Researcher: This nanobody covers a helical face and the neighbouring strands and loops of its target, a DUF2452 domain-containing protein from the FCB group.

The target sequence is MKKKPDNVADKPSILPYGTNVGAPAIKPNDVGVWRSEKIIKTNQYFEAKFNEIKEDYKKLIENYEWNKLVYASDFKFEPEKGKIYFLYQKKDETLFLSLIEPDMWDKIFVGAFKLDSENKWIKLEKVE

The starting binder is EVQLVESGGGLVQAGGSLRLSCVASGIVDSMPAMAWYRQPPGNERDWVATITDDNTNYADSVKGRFTVSRDNAKNTLYLQMNSLEPEDTATYYCWDFLRKIWGQGTLVTVSS

Predicted structure:
């Protein structure tokens, strides 16, 4: 049983074959080219948005994973917000956190971190 | 679950080179801190090299001869070993600090 509400249009009024009676008409080729061009531009837009989301996801995961590493490392002090701490490796596959800068001792340096106001560890680049 | 699989080991003459690979199986978005360890026959496991986003670090015994690198698009860790010596003979393992998992190991034998 087919049901179709009154006043519902099945298709937009634009057709491949326009009228040629005394007025400019949308040519099938012109309509096809326009539609193809708009589809291409629309696909480019969504691909760009997808790539943005993909990059944001990667950054979020990377930040989460560093936080997990730092919070799982060995330290017996309560870190202060805004202060820089340094993550080191022991030779036995474990990590530990310290205030001591990498150039002050002979420990295997992994990375520098600062605790932010939301208790997230922010990895600092190019730490000496 | 994520598993690490090492490859590239084999028999090589002293002075030779090998490149080891460690591929993470499964869906892995990142490997923020990874390391190579080795276990010589009949001995304890020794640290070789560590790689993070910012740093590479090497044991003194391999500095200048070994290079650790990675290809994040392939979730693969590499160890380029040059100027190999018989003392480099060992089973080489990769280690993931975040996931606390070892690979199964790949044997490197350096003949004199």
């Amino acid at each position: 049983m087919k049901k179709k509400p009154d006043n519902v249009a099945d298709k937009p009024s634009i057709l491949p074959y326009g009228t040629n009676v005394g007025a400019p008409a949308i040519k099938p080729n012109d309509v096809g080219v326009w539609r193809s061009e708009k589809i291409i531009k629309t696909n480019q837009y969504f691909e760009a948005k997808f790539n943005e989301i993909k990059e944001d996801y990667k950054k979020l995961i990377e930040n989460y994973e560093w936080n997990k590493l730092v919070y799982a490392s060995d330290f017996k002090f309560e870190p202060e917000k805004g202060k820089i701490y340094f993550l080191y490796q022991k030779k036995d596959e474990t990590l530990f956190l310290s205030l001591i800068e990498p150039d002050m001792w002979d420990k295997i340096f992994v990375g520098a971190f600062k605790l932010d106001s939301e208790n997230k560890w922010i990895k600092l680049e190019k730490v000496e | 679950e994520v598993q690490l699989v090492e490859s590239g080991g084999g028999l090589v003459q002293a002075g030779g080179s090998l490149r080891l690979s460690c591929v993470a199986s499964g869906i892995v978005d990142s490997m923020p801190a990874m390391a190579w360890y080795r276990q010589p026959p009949g001995n304890e496991r020794d640290w070789v090299a560590t790689i993070t986003d910012d740093n590479t670090n090497y044991a003194d015994s391999v500095k200048g001869r070994f290079t650790v690198s990675r290809d994040n698009a392939k979730n693969t860790l590499y160890l380029q070993m040059n100027s190999l010596e018989p003392e480099d003979t060992a089973t080489y393992y990769c280690w993931d600090f975040l996931r606390k998992i070892w690979g199964q190991g790949t044997l490197v034998t350096v003949s004199s």

Modeller: Every structure and outcome here comes from computational prediction, with nothing measured. Numbering runs sequentially along each chain, without an antibody scheme. Each mutant is built on and compared with the reference, the best design so far.

Researcher: Binder Leu98, in CDR3, rests against the target's helical Glu65, Lys68 and Leu69. What is predicted for Leu98→Lys?

Modeller: Probably weaker engagement, so the reference stays. The mutant has no reliable modelled placement, leaving its contacts unknown. A positive charge may sit poorly beside target Lys68 and Leu69.

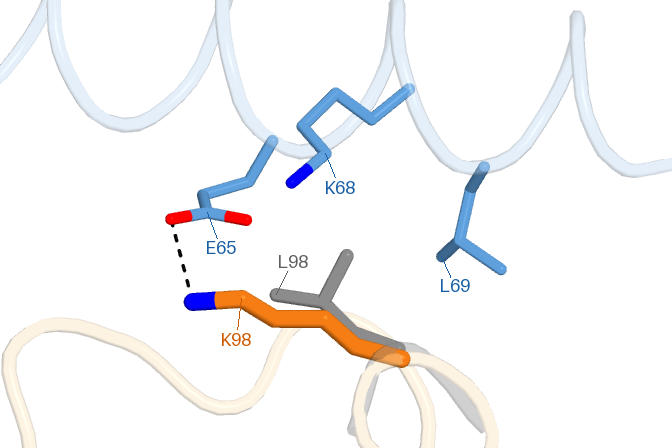
Leu98→Lys near target Glu65, Lys68 and Leu69, with the old side chain gray, the new one orange and target residues blue. Throughout, dashed lines are the polar contacts of just the one model drawn; the description keeps to bonds found in a majority of the models.

Researcher: Ser30 in CDR1 hydrogen-bonds to target Glu65, and Phe97 in CDR3 lies on target Gln89, Glu93 and Leu95. Does Ser30→Ile/Phe97→Trp leave binding unchanged?

Modeller: No, predicted binding goes down. Ile30 meets target Lys58, Ile61 and Glu62, while Trp97 keeps the same partners. The Ser30 bond disappears, as do binder Tyr37's bond to target Gln89 and binder Arg99's salt bridge to target Glu65. Those losses may matter, but neither change can be singled out.

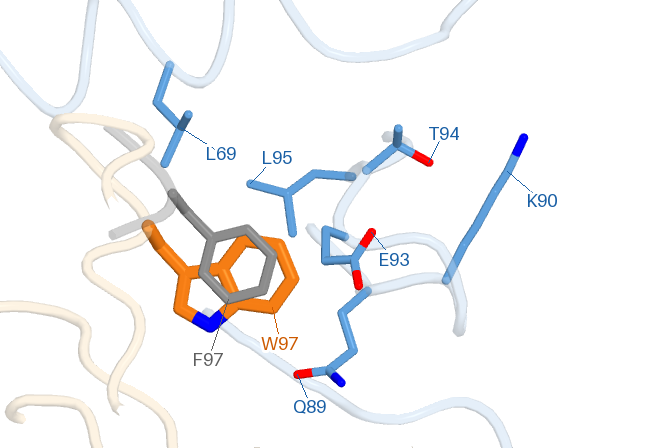
Phe97→Trp among target Gln89, Glu93 and Leu95.

Researcher: Asp53 in CDR2 only grazes target Trp66 and Lys123. Does Asp53→Thr make the binder stickier?

Modeller: Yes, it is predicted to be stickier and becomes the reference. Thr53 stays peripheral, now also brushing target Glu62, and binder Trp95 gains a hydrogen bond to the target's Glu93 backbone. Removing a negative charge near Glu62 may help, though such light contacts explain little.

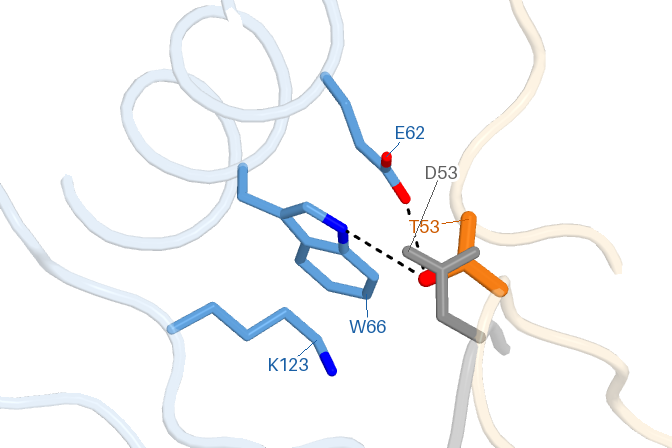
Asp53→Thr beside target Glu62, Trp66 and Lys123.

Researcher: Its neighbour Asp54 forms a salt bridge with target Lys123 but sits near the like-charged target Glu125. What should Asp54→Gly do to engagement?

Modeller: Probably nothing, so Asp54 stays. Gly54 makes no lasting contact, but binder Thr52 and Thr53 gain hydrogen bonds to target Val110 and Lys123. These, with the relieved repulsion, may offset the lost bridge.

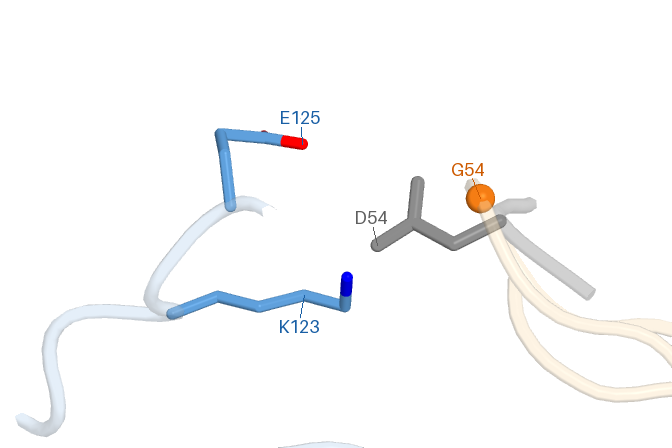
Asp54→Gly near target Lys123 and Glu125.

Researcher: Thr52 in CDR2 leans on target Trp66, and Phe97 on target Gln89, Glu93 and Leu95. Is binding the same with Thr52→Phe/Phe97→Met?

Modeller: No, computed binding falls. Phe52 adds target Leu95 and Val110, but Met97 keeps only Leu95, and binder Tyr37 and Asn57 lose bonds to target Gln89 and Phe109. Either crowding at 52 or losing the ring at 97 could be responsible.

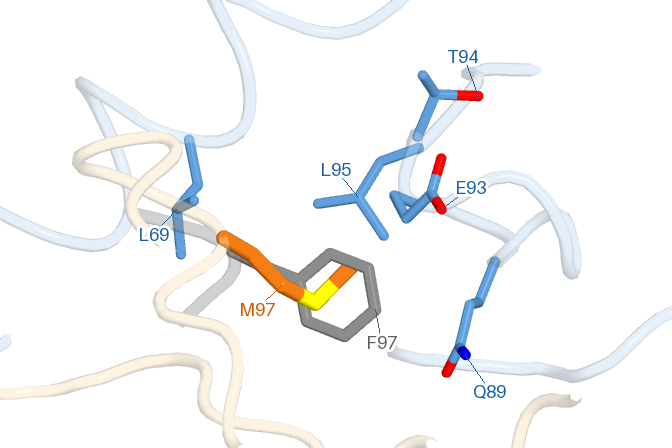
Phe97→Met by target Gln89, Glu93 and Leu95.

Researcher: Ser30 bonds to target Glu65, while Asn57 in CDR2 touches target Ile108 and bonds to the Phe109 backbone. Is Ser30→His/Asn57→Leu stickier?

Modeller: No, it is expected to be far less sticky. His30 keeps the bond and adds target Ile61 and Glu62, but Leu57 merely touches Phe109, and binder Pro32 loses target Glu65 and Leu69. Histidine's bulk may displace CDR1, although the two effects cannot be separated.

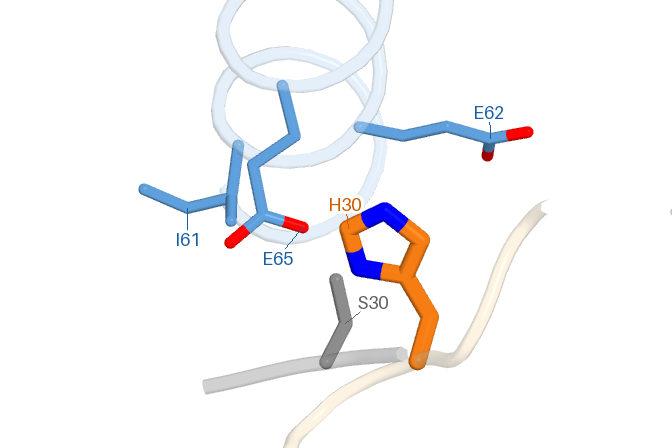
Ser30→His against target Ile61, Glu62 and Glu65.

Researcher: Leu98 contacts target Glu65, Lys68 and Leu69. What does the prediction say about Leu98→Val?

Modeller: Probably stronger engagement, making this the reference. Val98 keeps Glu65 and Leu69, while binder Asp29 and Ser30 gain contacts with target Tyr57, Ile61 and Glu62. Despite a few losses elsewhere, the shorter side chain may let CDR1 settle along the helix.

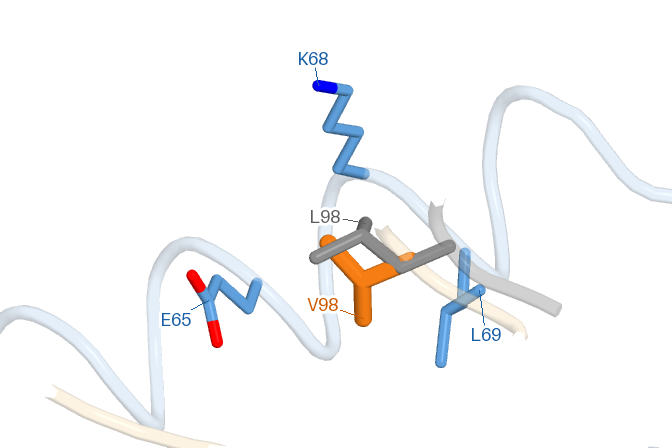
Leu98→Val facing target Glu65, Lys68 and Leu69.

Researcher: Asn57 touches target Ile108 and bonds to the Phe109 backbone. Does Asn57→Glu leave binding as it is?

Modeller: Yes, essentially unchanged in the prediction, so Asn57 stays. Glu57 lies against both residues without the hydrogen bond, suggesting that bond is dispensable.

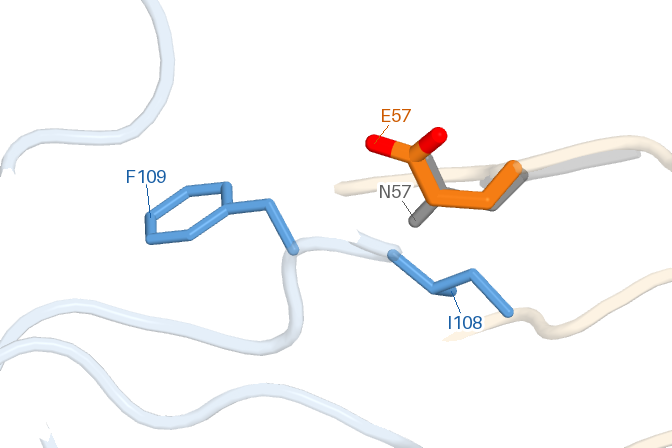
Asn57→Glu beside target Ile108 and Phe109.

Researcher: Val98 sits against target Glu65 and Leu69. Would Val98→Ile be stickier?

Modeller: No, less sticky as modelled, and valine remains. Ile98 has the same partners, but binder Ser30 loses target Ile61. Like leucine, isoleucine may be a little too large for a close fit.

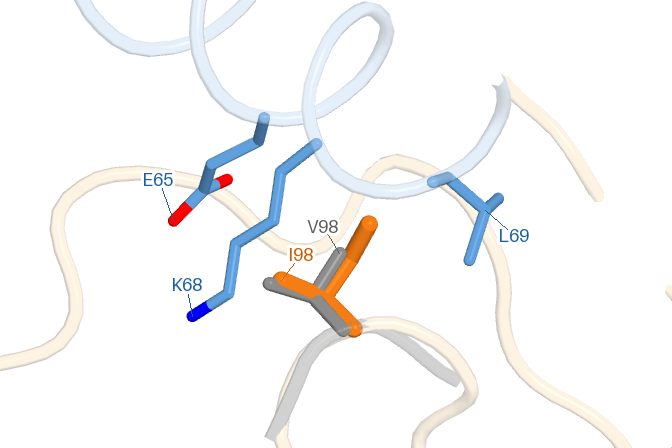
Val98→Ile near target Glu65, Lys68 and Leu69.

Researcher: In CDR1, Asp29 bonds to target Tyr57 and touches Ile61, while Ala33 scarcely reaches target Trp66 and Leu69. What is expected of Asp29→Tyr/Ala33→Leu?

Modeller: Probably stronger engagement, and both changes enter the reference. Tyr29 lies on Tyr57 and Ile61 without the bond, and Leu33 reaches target Trp66, Leu69, Leu95 and Val110. Burying more hydrophobic surface is a plausible reason, though the credit belongs to the pair.

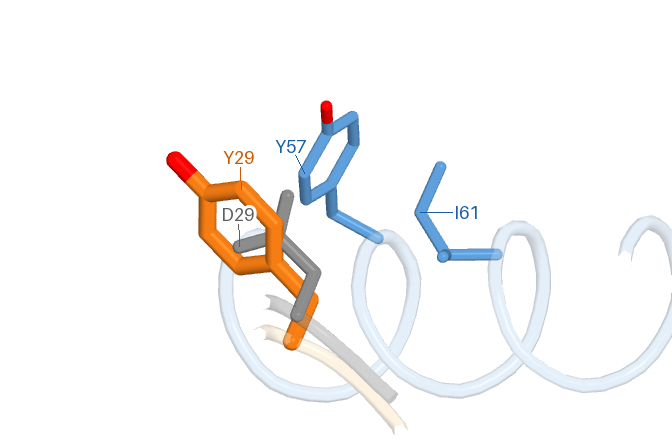
Asp29→Tyr against target Tyr57 and Ile61.

Researcher: Phe97 covers target Gln89, Glu93 and Leu95, and Val98 meets target Glu65 and Leu69. Does Phe97→Thr/Val98→Lys leave binding unchanged?

Modeller: No, predicted binding drops sharply. Thr97 bonds to Gln89 but loses Glu93, and Lys98 forms a salt bridge with Glu65 while approaching the positive target Lys68. Binder Leu33 also loses target Trp66 and Leu69. The new polar contacts apparently cannot replace the hydrophobic packing.

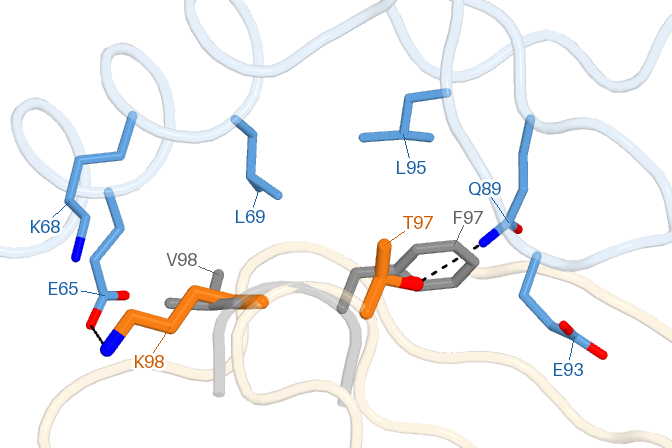
Phe97→Thr/Val98→Lys among target Glu65, Lys68, Leu69, Gln89, Glu93 and Leu95.

Researcher: Asp54 pairs with target Lys123, and its backbone now bonds to target Lys126. Does Asp54→Thr add stickiness?

Modeller: No, it is predicted to be about equally sticky and is not kept. Thr54 hydrogen-bonds to Lys123. As with glycine, the charge here seems optional.

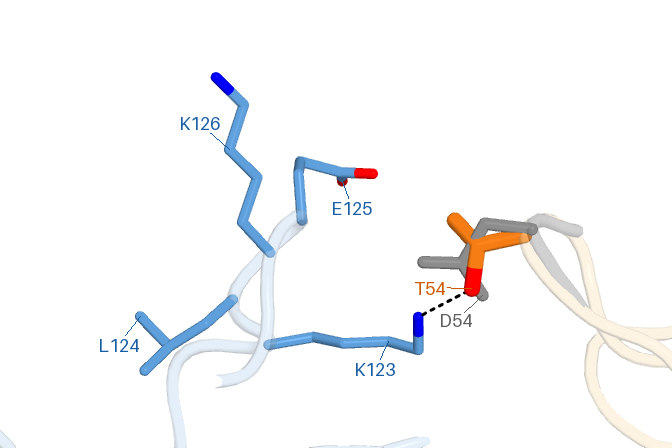
Asp54→Thr near target Lys123, Glu125 and Lys126.

Researcher: Pro32 in CDR1 nestles against target Glu65 and Trp66, and Thr53 skims target Glu62 and Lys123. What follows from Pro32→Tyr/Thr53→Ser?

Modeller: Probably much weaker engagement. Tyr32 trades Glu65 for Glu62 and Ser53 bonds to Lys123, while binder Thr52 loses Trp66. Replacing a compact, rigid proline may distort the loop, but serine could also contribute.

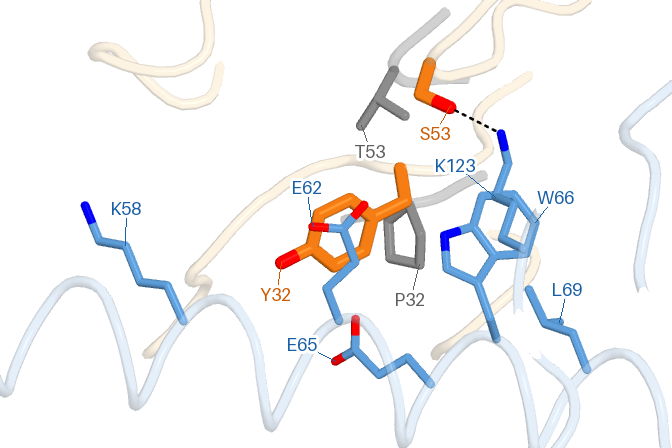
Pro32→Tyr/Thr53→Ser around target Glu62, Glu65, Trp66 and Lys123.

Researcher: Asn55 in CDR2 bonds to the target's Phe109 backbone. Does binding stay level with Asn55→Glu?

Modeller: Yes, computed binding barely moves, and the reference stands. Glu55 touches Phe109 and forms a salt bridge with target Lys126, perhaps just compensating for the lost bond.

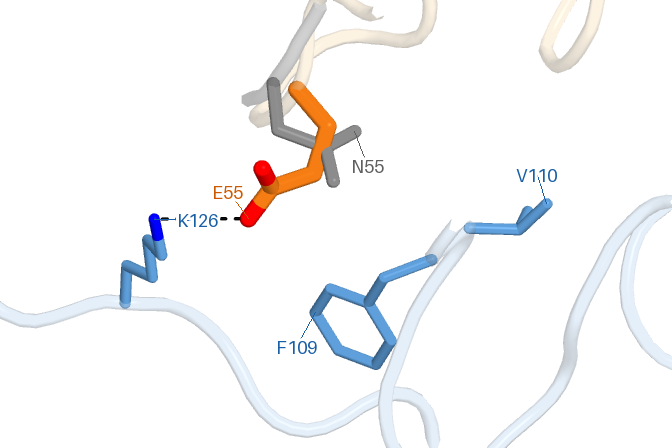
Asn55→Glu near target Phe109, Val110 and Lys126.

Researcher: Ser30 touches target Glu62 and bonds to Glu65, and Thr50 in CDR2 bonds to target Gln89. Is Ser30→His/Thr50→Gly stickier?

Modeller: No, far less sticky by prediction. His30 adds target Ile61 and a bond to the Glu62 backbone, but Gly50 loses contact, and binder Tyr37 loses its bonds to the target's Lys91 and Glu93 backbone. The polar network around Gln89 may be loosened, though His30, present in both this and an earlier steep decline, is also suspect.

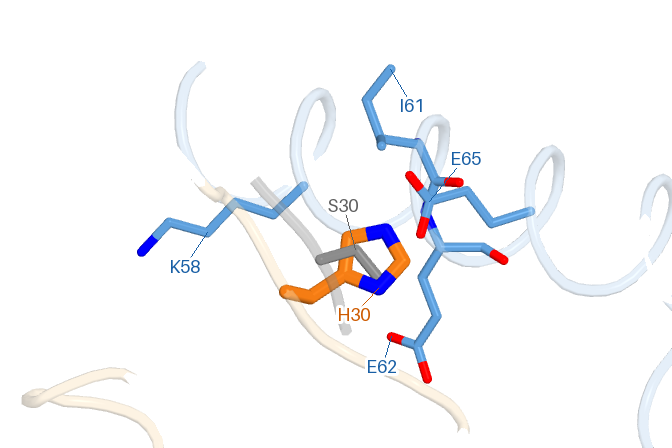
Ser30→His alongside target Ile61, Glu62 and Glu65.

Researcher: Phe97 spans target Gln89, Glu93 and Leu95. What is the forecast for Phe97→Leu?

Modeller: Probably weaker engagement, so phenylalanine stays. Leu97 misses Glu93, and binder Trp47 loses Gln89. This single change suggests that the flat ring fits these strands in a way hydrophobicity alone cannot match.

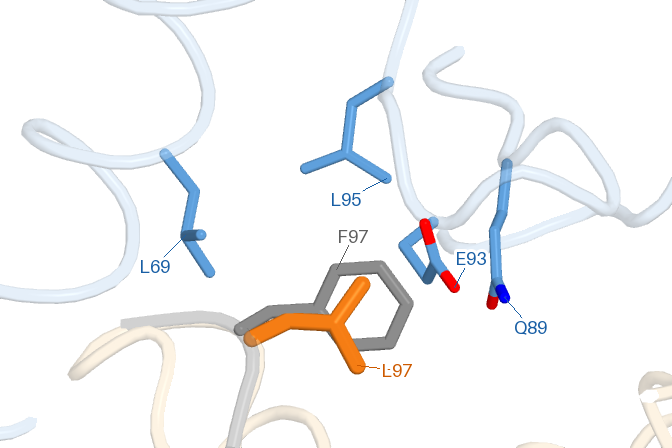
Phe97→Leu over target Gln89, Glu93 and Leu95.

Researcher: Asn57 still contacts target Ile108 and the Phe109 backbone. Does Asn57→Ser leave binding unchanged?

Modeller: Yes, about the same as modelled, so it is not adopted. Ser57 hardly reaches either residue, again suggesting that these contacts contribute little.

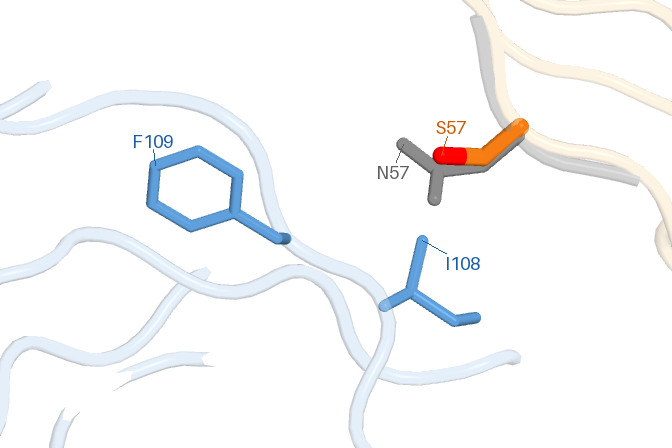
Asn57→Ser by target Ile108 and Phe109.

Researcher: Leu33 sits among target Trp66, Leu69, Leu95 and Val110. Does Leu33→Lys make the binder stickier?

Modeller: No, it is predicted to be much less sticky. Lys33 loses Trp66 and bonds to target Gln89, while binder Tyr37 loses its bonds to target Gln89 and Lys91. Burying a charge in this hydrophobic patch is probably costly.

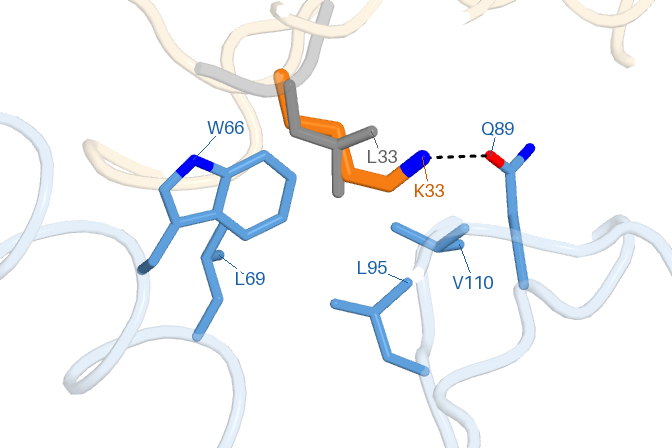
Leu33→Lys amid target Trp66, Leu69, Gln89, Leu95 and Val110.

Researcher: Tyr29 rests on target Tyr57 and Ile61. What is predicted for Tyr29→Phe?

Modeller: Probably no change in engagement, so tyrosine stays. Phe29 keeps both partners and adds target Lys58, suggesting that the hydroxyl is unnecessary.

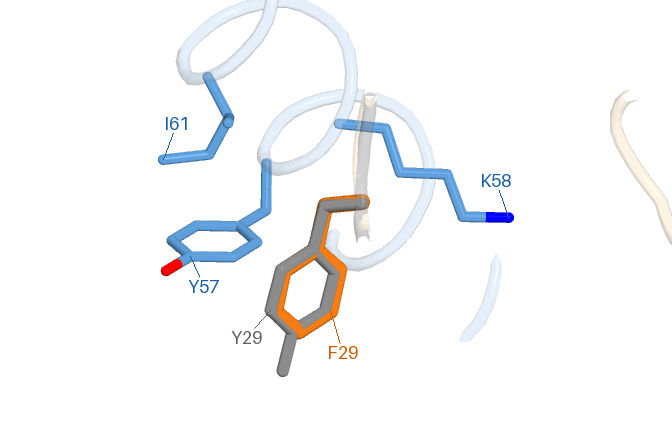
Tyr29→Phe against target Tyr57, Lys58 and Ile61.

Researcher: Which design comes out best overall?

Modeller: The one carrying Asp29→Tyr/Ala33→Leu/Asp53→Thr/Leu98→Val, which has a confidently modelled interface and is predicted to bind far better than the start.

Its sequence is EVQLVESGGGLVQAGGSLRLSCVASGIVYSMPLMAWYRQPPGNERDWVATITTDNTNYADSVKGRFTVSRDNAKNTLYLQMNSLEPEDTATYYCWDFVRKIWGQGTLVTVSS

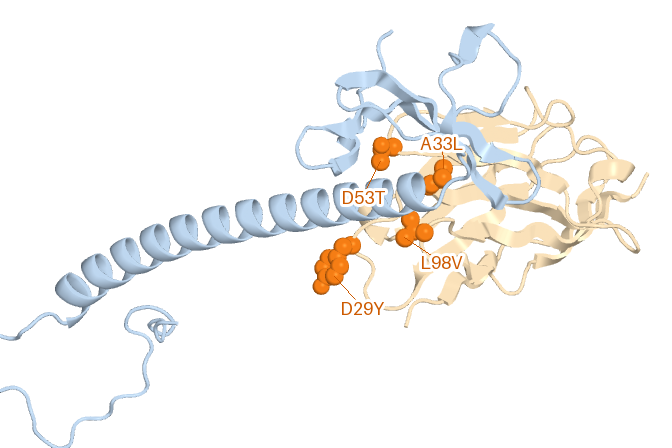
The whole final complex, with the target pale blue, the binder pale orange and side chains differing from the start as orange spheres.

Researcher: What does this target want from a binder?

Modeller: The predictions favor close hydrophobic packing: leucine at binder position 33 against target Trp66, Leu69, Leu95 and Val110, phenylalanine at 97 over the strands, and a small valine at 98 against the helix. Either tyrosine or phenylalanine suits 29, and threonine is preferred to aspartate at 53.

The best design also retains the bonds from binder Tyr37 and Thr50 to target Gln89, and from binder Ser30 and Arg99 to target Glu65. Binder positions 54, 55 and 57 accept other polar residues without predicted gain.

The predictions argue against lysine at 33 or 98, anything larger than valine at 98, and giving up the ring at 97. Bulk at 30, 32 or 52 and glycine at 50 also look unfavorable, though those changes appear only in pairs.